Designing a nanobody against Leuconostoc YaaA

The target is the S4 domain-containing protein YaaA from Leuconostoc.

Target sequence: MTKNIKITTEYITLTQLLKEENIISSGGQAKYYLMDFPVLLNGETENRRGKKLYNHDEITVDGENYVISLADNADEMIAAAQEEKAERAAAAKKTVRNDRIKAQKAAVAKERKEARFAELRKKNGTRAGGFGRSNQGGRGTGPKGPSSWNSNR

Starting nanobody, numbered sequentially along the chain: QVQLVESGGSLVQPGGSLRLSCAASGRTSSINAMGWFRQAPGKEREFVAAIVGRRGITNYADSAKGRFTLSRDNTKNTVYLQMNSLKPDDTAVYYCAASTRRSINTGLGNYDYWGQGTQVTVSS

Backbone model:
């Protein structure tokens, strides 16, 4: 006959159903079980162990029929879980923004430092316009990006 | 339609090892699972271990985990139960069972074919 599977989450996976119904003894067995014995999900063959099963889904396994149903308190539990997930996502986004601002400030500071060094090199080159001496300062280390030729020998 | 023949039951001392065999013959193409049950005097027959499908997923009773290992020959028509660290509580008649079901369910009613049993006695 048909067995109702009450869930308090938006979905359960096919692996979770197989475990809870004692068709397999551990989640790691699901891949190999489904390679041997695909199930029917809403009348169609399904063999993906991570397949999500939602309210009203019908599954046939080993001649037994299952219907997924939301438990009486499911709406409350799903809403609470969604609120918690949104709070975590907002906190993570704030952290990413703060990291981006910090990186931008570092990049601007680097540009200003490199511009200052370039100006100092122009002064030093004018005063030191001798016979091809390569350097007396700390070096040929202007911007380190690809457009900066920091050759050494 | 399917015949199951056990062998290997014996008298062994506590801490010893024993290997049981079960050979299936006849119309074996419909068999999806094979396993072992046991029955001690005055007790109900209880699940020990089963192997399901061609890829061989296994289930073990808590009393067997870590001590017993279920395996199959290349044809998958013969299963073996390697029993190590045997205890007096393991004394029982061991029955091979086979099922057309596609689960590692532990219930007696899920198994369609049974062997005659082989006696295992663990005693000093």
């Amino acid at each position: 006959m048909t067995k109702n599977i009450k869930i308090t989450t938006e979905y359960i996976t096919l692996t979770q159903l197989l475990k809870e119904e004692n068709i397999i003894s551990s989640g790691g067995q699901a891949k190999y079980y489904l390679m041997d014995f695909p199930v029917l999900l809403n009348g169609e063959t399904e063999n993906r162990r991570g397949k999500k099963l939602y309210n009203h889904d019908e599954i046939t396994v080993d001649g037994e029929n299952y219907v997924i149903s939301l438990a009486d308190n499911a709406d409350e539990m799903i809403a609470a879980a969604q609120e918690e997930k949104a709070e975590r996502a907002a906190a993570a986004k704030k952290t990413v923004r703060n990291d981006r601002i910090k990186a931008q400030k570092a990049a601007v500071a680097k540009e200003r430092k490199e511009a200052r060094f370039a100006e100092l090199r122009k002064k030093n080159g004018t005063r030191a316009g001798g016979f091809g001496r390569s350097n007396q300062g700390g070096r040929g280390t202007g911007p380190k990006g690809p457009s900066s030729w920091n050759s050494n020998r | 339609q399917v015949q199951l023949v056990e062998s290997g039951g014996s008298l062994v001392q506590p801490g010893g090892s024993l290997r049981l065999s079960c050979a299936a013959s006849g119309r074996t193409s419909s068999i999806n699972a094979m396993g072992w049950f046991r029955q001690a005097p005055g007790k109900e027959r209880e699940f020990v271990a089963a192997i399901v499908g061609r890829r061989g997923i296994t289930n073990y009773a808590d009393s067997a985990k870590g001590r017993f290992t279920l395996s199959r020959d290349n044809t998958k028509n013969t299963v073996y139960l390697q029993m190590n660290s045997l205890k007096p509580d393991d004394t029982a008649v061991y029955y091979c069972a086979a099922s057309t079901r596609r689960s590692i369910n532990t219930g007696l009613g899920n198994y369609d074919y049974w062997g005659q049993g082989t006696q295992v006695t663990v005693s000093s």

All structures and outcomes here are computed predictions, and none was measured in an experiment.

What does V52Y do in the nanobody's CDR2 loop? Computed binding goes down sharply from the starting design, which remains the incumbent, the design to beat. Val52 rests against the target's Phe37, but with tyrosine there the variant cannot be placed reliably on the target. The large, polar-tipped ring may not fit the space.

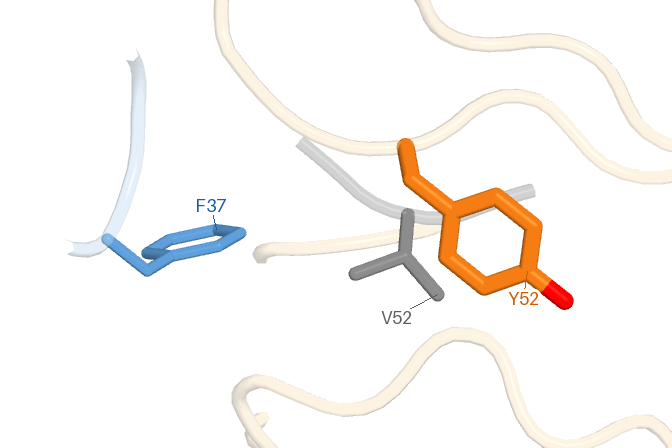
V52Y beside the target's Phe37, with the old side chain in gray, the new one in orange and target residues in blue. Here and below, any dashes link polar atoms that lie close in one sampled model; only those that persist from model to model count as bonds in the text.

How about R102E, in CDR3? The variant ranks far worse, and its binding position is uncertain. Arg102 lies against the target's Tyr33, Phe37 and Asp62, and makes backbone hydrogen bonds to Tyr33 and Asp62. Glutamate shortens the side chain and brings a negative charge near Asp62, and either could hurt.

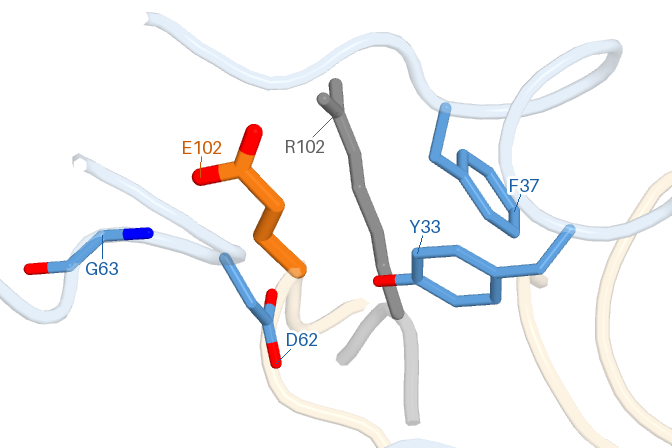
R102E laid onto the earlier design's pose, with the target's Tyr33, Phe37 and Asp62.

What happens when CDR3 takes I104R and N105K together? Predicted affinity decreases steeply, with no dependable model of the complex. Ile104 pairs its backbone with the target's Ile23 and leans on Ile24, while Asn105 only grazes the target's Asn22. Long, charged side chains probably suit this close, partly hydrophobic fit poorly, though neither swap can be blamed individually.

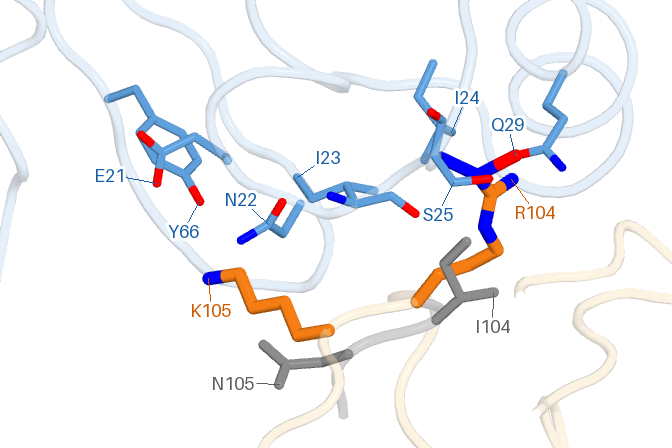
I104R and N105K near the target's Asn22, Ile23, Ile24 and Ser25.

And the CDR2 pair V52T and R54N? This variant ranks worse and has no well-defined placement. Threonine puts a hydroxyl where Val52 meets the target's Phe37. Asparagine removes the positive charge of Arg54, whose backbone hydrogen-bonds to the target's acidic Asp36. Either change could account for the loss.

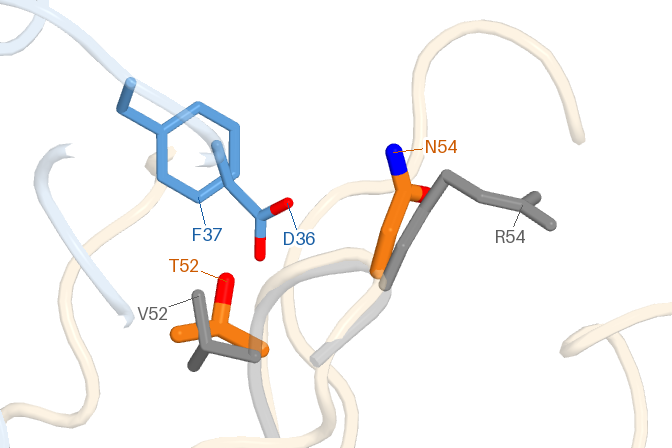
V52T and R54N with the target's Asp36 and Phe37.

How does S103P fare in CDR3? Computed binding goes down a long way, and the arrangement of the complex is unclear. Ser103 sits against the target's Ile23, right beside the backbone pairing made by the nanobody's Ile104. Proline removes a hydroxyl and a backbone NH and restricts the loop, which may disturb that fit.

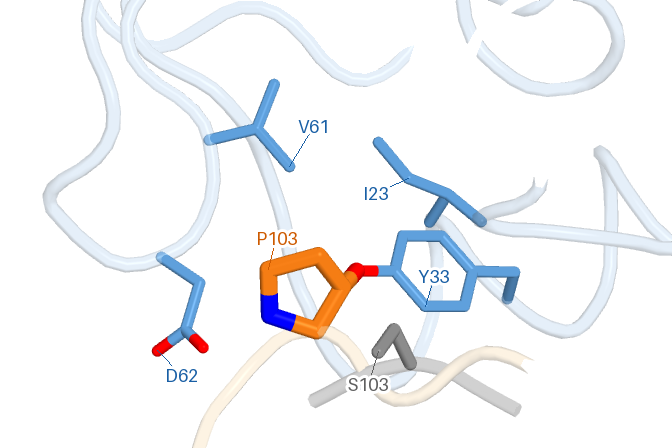
S103P with the target's Ile23, Tyr33, Val61 and Asp62.

What about a proline one position earlier, R102P? Predicted affinity decreases greatly, and no trustworthy binding position emerges. Proline has neither arginine's reach across the target's Tyr33, Phe37 and Asp62 nor a backbone NH to donate. As with glutamate, the positive charge is also gone.

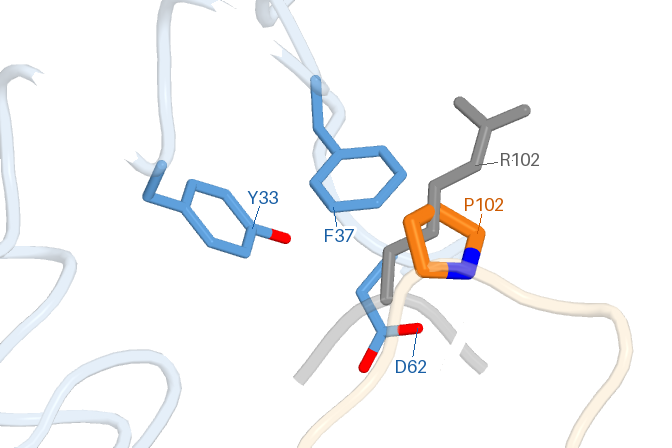
R102P with the target's Tyr33, Phe37 and Asp62.

What comes of combining V52I and R55K in CDR2? The variant ranks about the same, so the incumbent stays. Ile52 touches the target's Phe37 as valine does. Lys55 keeps arginine's contacts with Tyr32, Met35 and Asp36 on the target's helix, including the backbone hydrogen bond, but not its salt bridge to Asp36. The nanobody's Thr58 also loses a backbone hydrogen bond to the target's Ser25. The salt bridge looks dispensable, unless isoleucine is compensating.

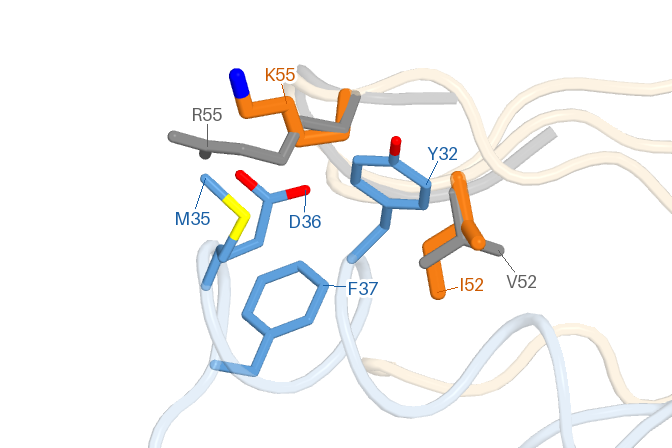
V52I and R55K with the target's Tyr32, Met35, Asp36 and Phe37.

What does S103Y do to CDR3? Computed binding goes down, and the variant's placement is unreliable. Tyrosine retains a hydroxyl but carries it on a bulky ring. Taken with the proline result, this suggests that the spot against the target's Ile23 suits a small, adaptable residue.

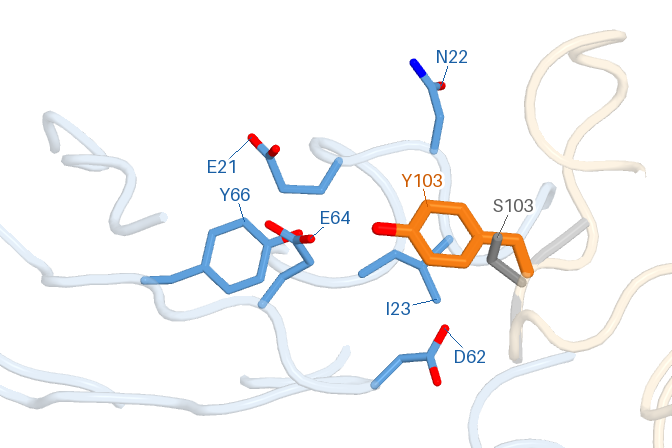
S103Y with the target's Asn22, Ile23, Asp62 and Tyr66.

How does tyrosine do in CDR2, as N59Y? It ranks far worse, with no clear binding geometry. Asn59 nestles against Ser25 in a target loop, and an aromatic ring may be too big to replace that compact amide.

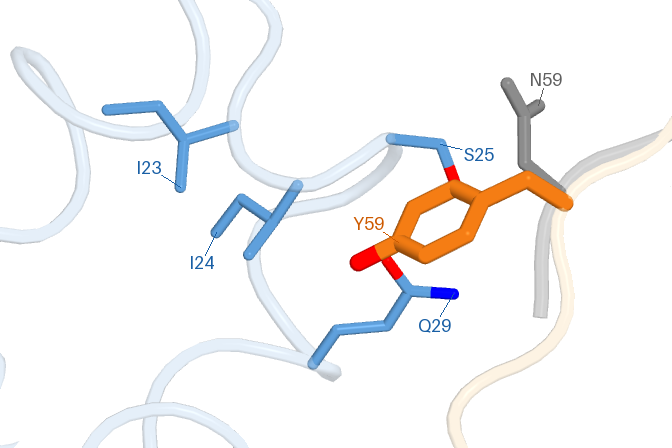
N59Y laid onto the earlier design's pose, with the target's Ile24, Ser25 and Gln29.

What follows from G53N, also in CDR2? Predicted affinity decreases sharply, and the complex cannot be modelled with confidence. Gly53 only brushes the target's Asp36 and Phe37, so lost contacts explain little. A side chain might crowd them, or the loop may need a backbone shape that glycine adopts most easily.

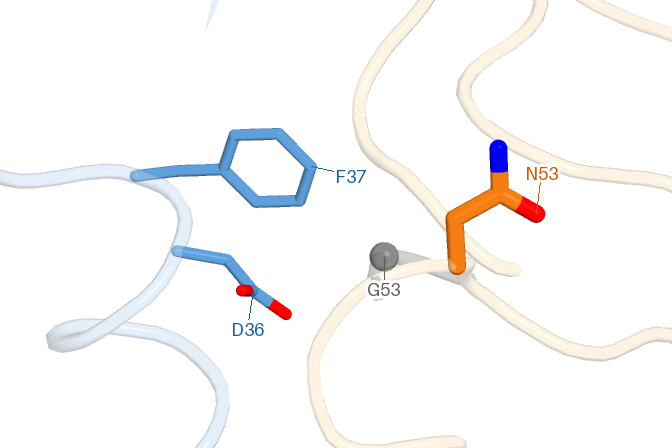
G53N laid onto the earlier design's pose, with the target's Asp36 and Phe37.

What about the CDR2 swap I57L? The variant ranks worse, and its position on the target is doubtful. Ile57 lies against Gln29 and Tyr33 on the target's helix. Leucine is the same size and similarly hydrophobic but branches farther from the backbone, so shape is the likely issue.

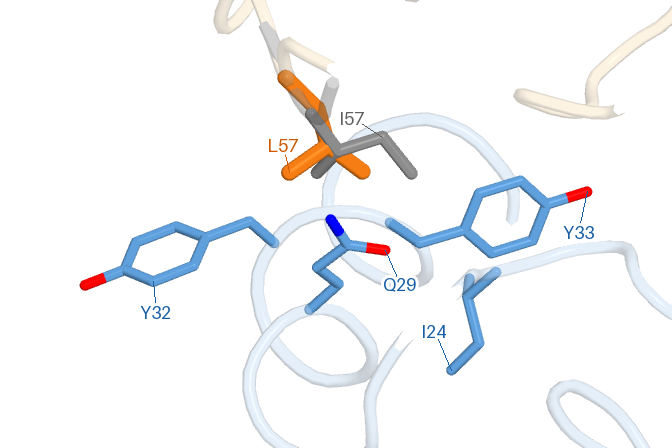
I57L with the target's Gln29, Tyr32 and Tyr33.

How do R55Y in CDR2 and I104V in CDR3 work together? Computed binding goes up, and this variant becomes the incumbent. Tyr55 covers the target's Tyr32, Met35 and Asp36, a largely nonpolar patch that plausibly suits a ring. Arg55's salt bridge and backbone hydrogen bond to Asp36 drop out, but neighboring Arg54 gains a salt bridge to that aspartate. Val104 keeps the backbone pairing with the target's Ile23 and the contact with Ile24, and also touches Ser25. The credit cannot be divided between the swaps.

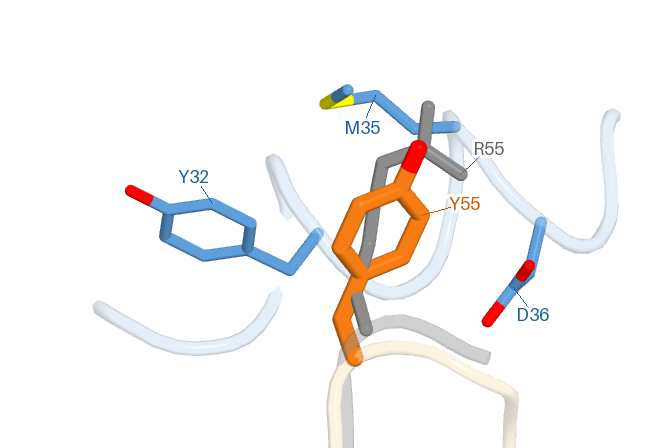
R55Y with the target's Tyr32, Met35 and Asp36.

With those swaps in place, what does G107P do in CDR3? Predicted affinity increases, and the proline is carried forward. Neither residue makes lasting contact with the target, so the effect is probably indirect, perhaps a stiffening of the loop in a useful shape. The nanobody's Asn59 gains a hydrogen bond to the target's Ser25 while Thr58 loses its own. Ser103 now bonds to the backbone of the target's Asn22, and Val52 contacts Phe37 as it did at the start.

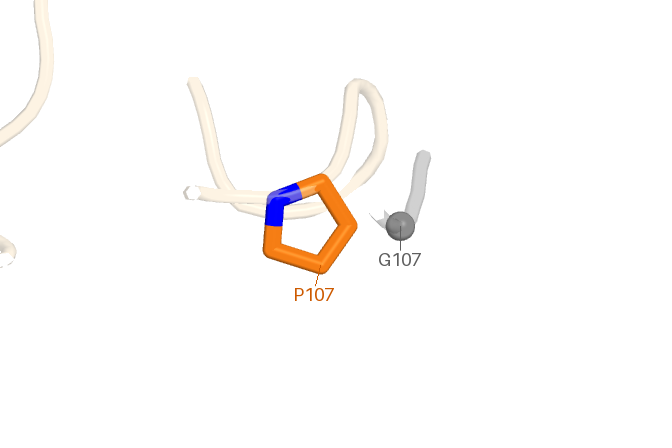
G107P, with no target residue close enough to be drawn.

How does I57V compare in CDR2? Computed binding is essentially unchanged, and the incumbent keeps its isoleucine. Val57 holds the contacts with the target's Gln29 and Tyr33 and adds Tyr32, while the nanobody's Arg102 stops resting on Tyr33. Valine, like isoleucine, branches at the beta carbon, which may be why it is tolerated where leucine was not.

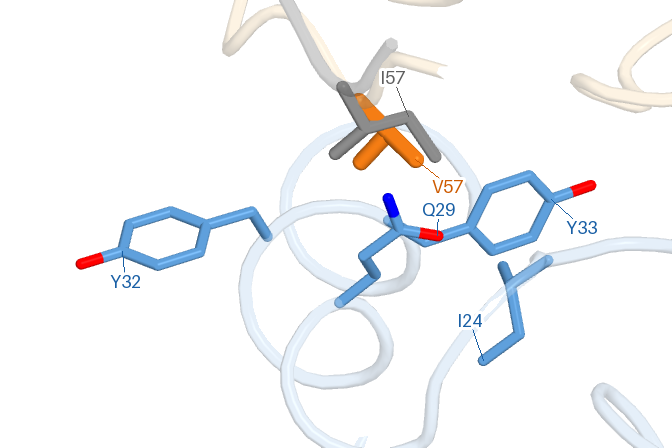
I57V with the target's Gln29, Tyr32 and Tyr33.

What is the effect of N59K in CDR2? The variant ranks worse. Asn59 hydrogen-bonds to the target's Ser25, whereas lysine hardly reaches that residue. With tyrosine also scoring a loss here, a short polar side chain seems the best match.

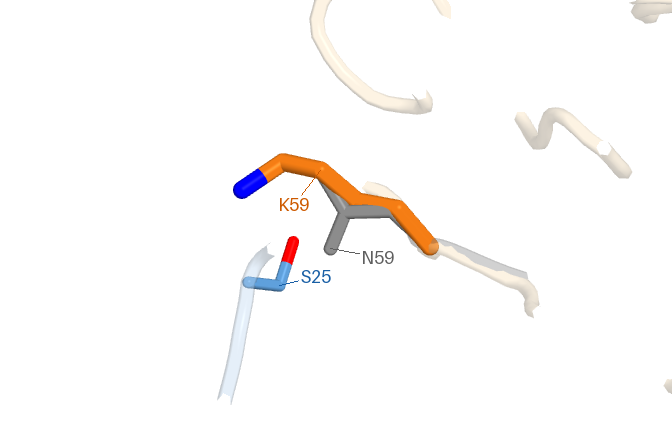
N59K beside the target's Ser25.

What happens with V52L in CDR2? Predicted affinity increases, making this the new incumbent. Leu52 keeps the contact with the target's Phe37 and extends to Tyr33, and the nanobody's Ile57 picks up Tyr32. Arg102 no longer rests on Tyr33, and an apparently intermittent backbone hydrogen bond from Tyr55 to the target's Asp36 is lost. Leucine probably fills the space by the two rings better than valine, without tyrosine's bulk.

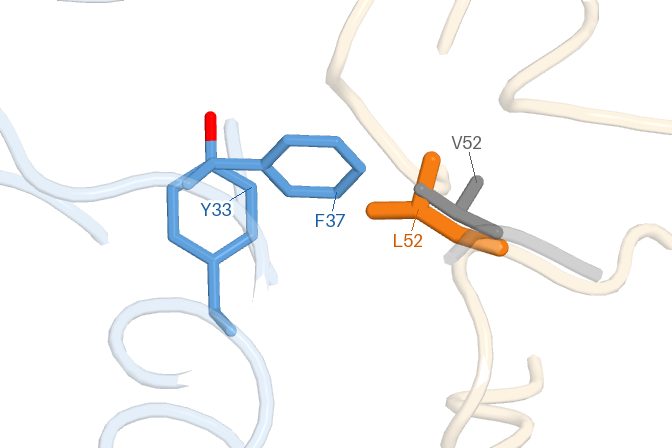
V52L with the target's Tyr33 and Phe37.

How does R102P fare on this background? It again ranks far worse, and arginine stays. This time the contacts can be read: Pro102 still touches the target's Phe37 and Asp62 and keeps the backbone hydrogen bond to Tyr33, but loses the one to Asp62. That fits proline's missing NH. Neighboring Ser103 also loses its bond to the backbone of the target's Asn22, so the disturbance seems to spread along CDR3.

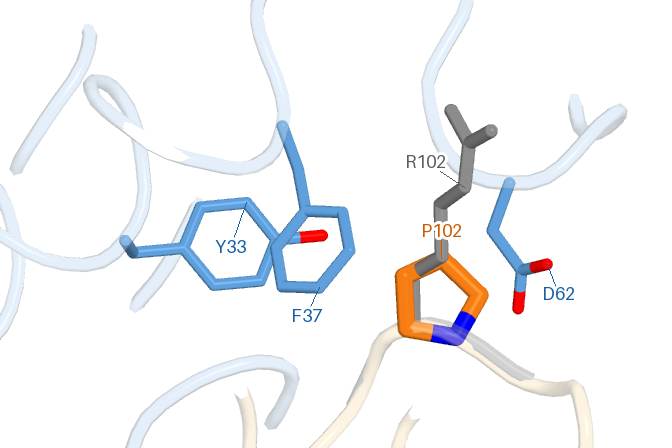
R102P with the target's Tyr33, Phe37 and Asp62.

The best design overall carries V52L, R55Y, I104V and G107P. It ranks far better than the start and its interface is predicted with confidence, though whether it really binds is unknown.

Final sequence: QVQLVESGGSLVQPGGSLRLSCAASGRTSSINAMGWFRQAPGKEREFVAAILGRYGITNYADSAKGRFTLSRDNTKNTVYLQMNSLKPDDTAVYYCAASTRRSVNTPLGNYDYWGQGTQVTVSS

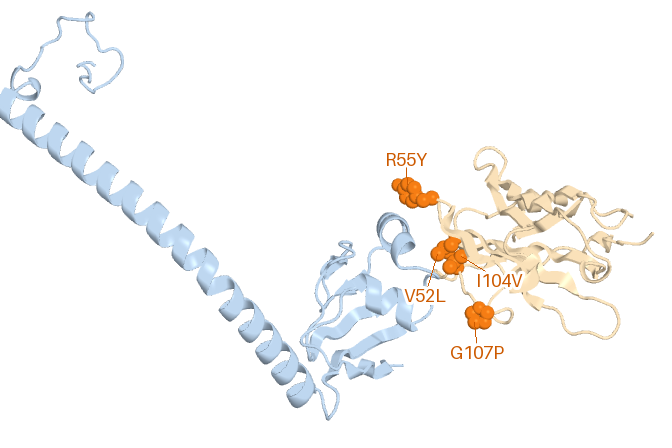
The final complex, with the target in pale blue, the nanobody in pale orange and side chains that differ from the start as orange spheres.

Against the target's helix and the adjoining Phe37, the predictions favor well-fitted hydrophobic side chains in CDR2. Leu52 spans Tyr33 and Phe37, and isoleucine or valine at 57 lies against Gln29, Tyr32 and Tyr33. Tyr55 covers Tyr32, Met35 and Asp36, though it was only tested together with Val104. From CDR1, the nanobody's Asn32 adds a contact with Phe37.

The target's acidic residues are met by arginines, with Arg54 forming a salt bridge to Asp36 and Arg101 one to Asp62. Arg102 is favored for its reach and its backbone bonds to Tyr33 and Asp62. Along the target's loop from Asn22 to Ser25, the predictions favor compact residues: Ser103, Asn105 and Asn59 for hydrogen bonds, and a branched hydrophobic residue at 104 that pairs its backbone with Ile23.

Proline is favored at nanobody position 107, away from the target, but not at 102 or 103. The predictions also argue against tyrosine at 52, 59 or 103, glutamate at 102, leucine at 57, lysine at 59 and asparagine in place of Gly53, and against the pairs I104R with N105K and V52T with R54N.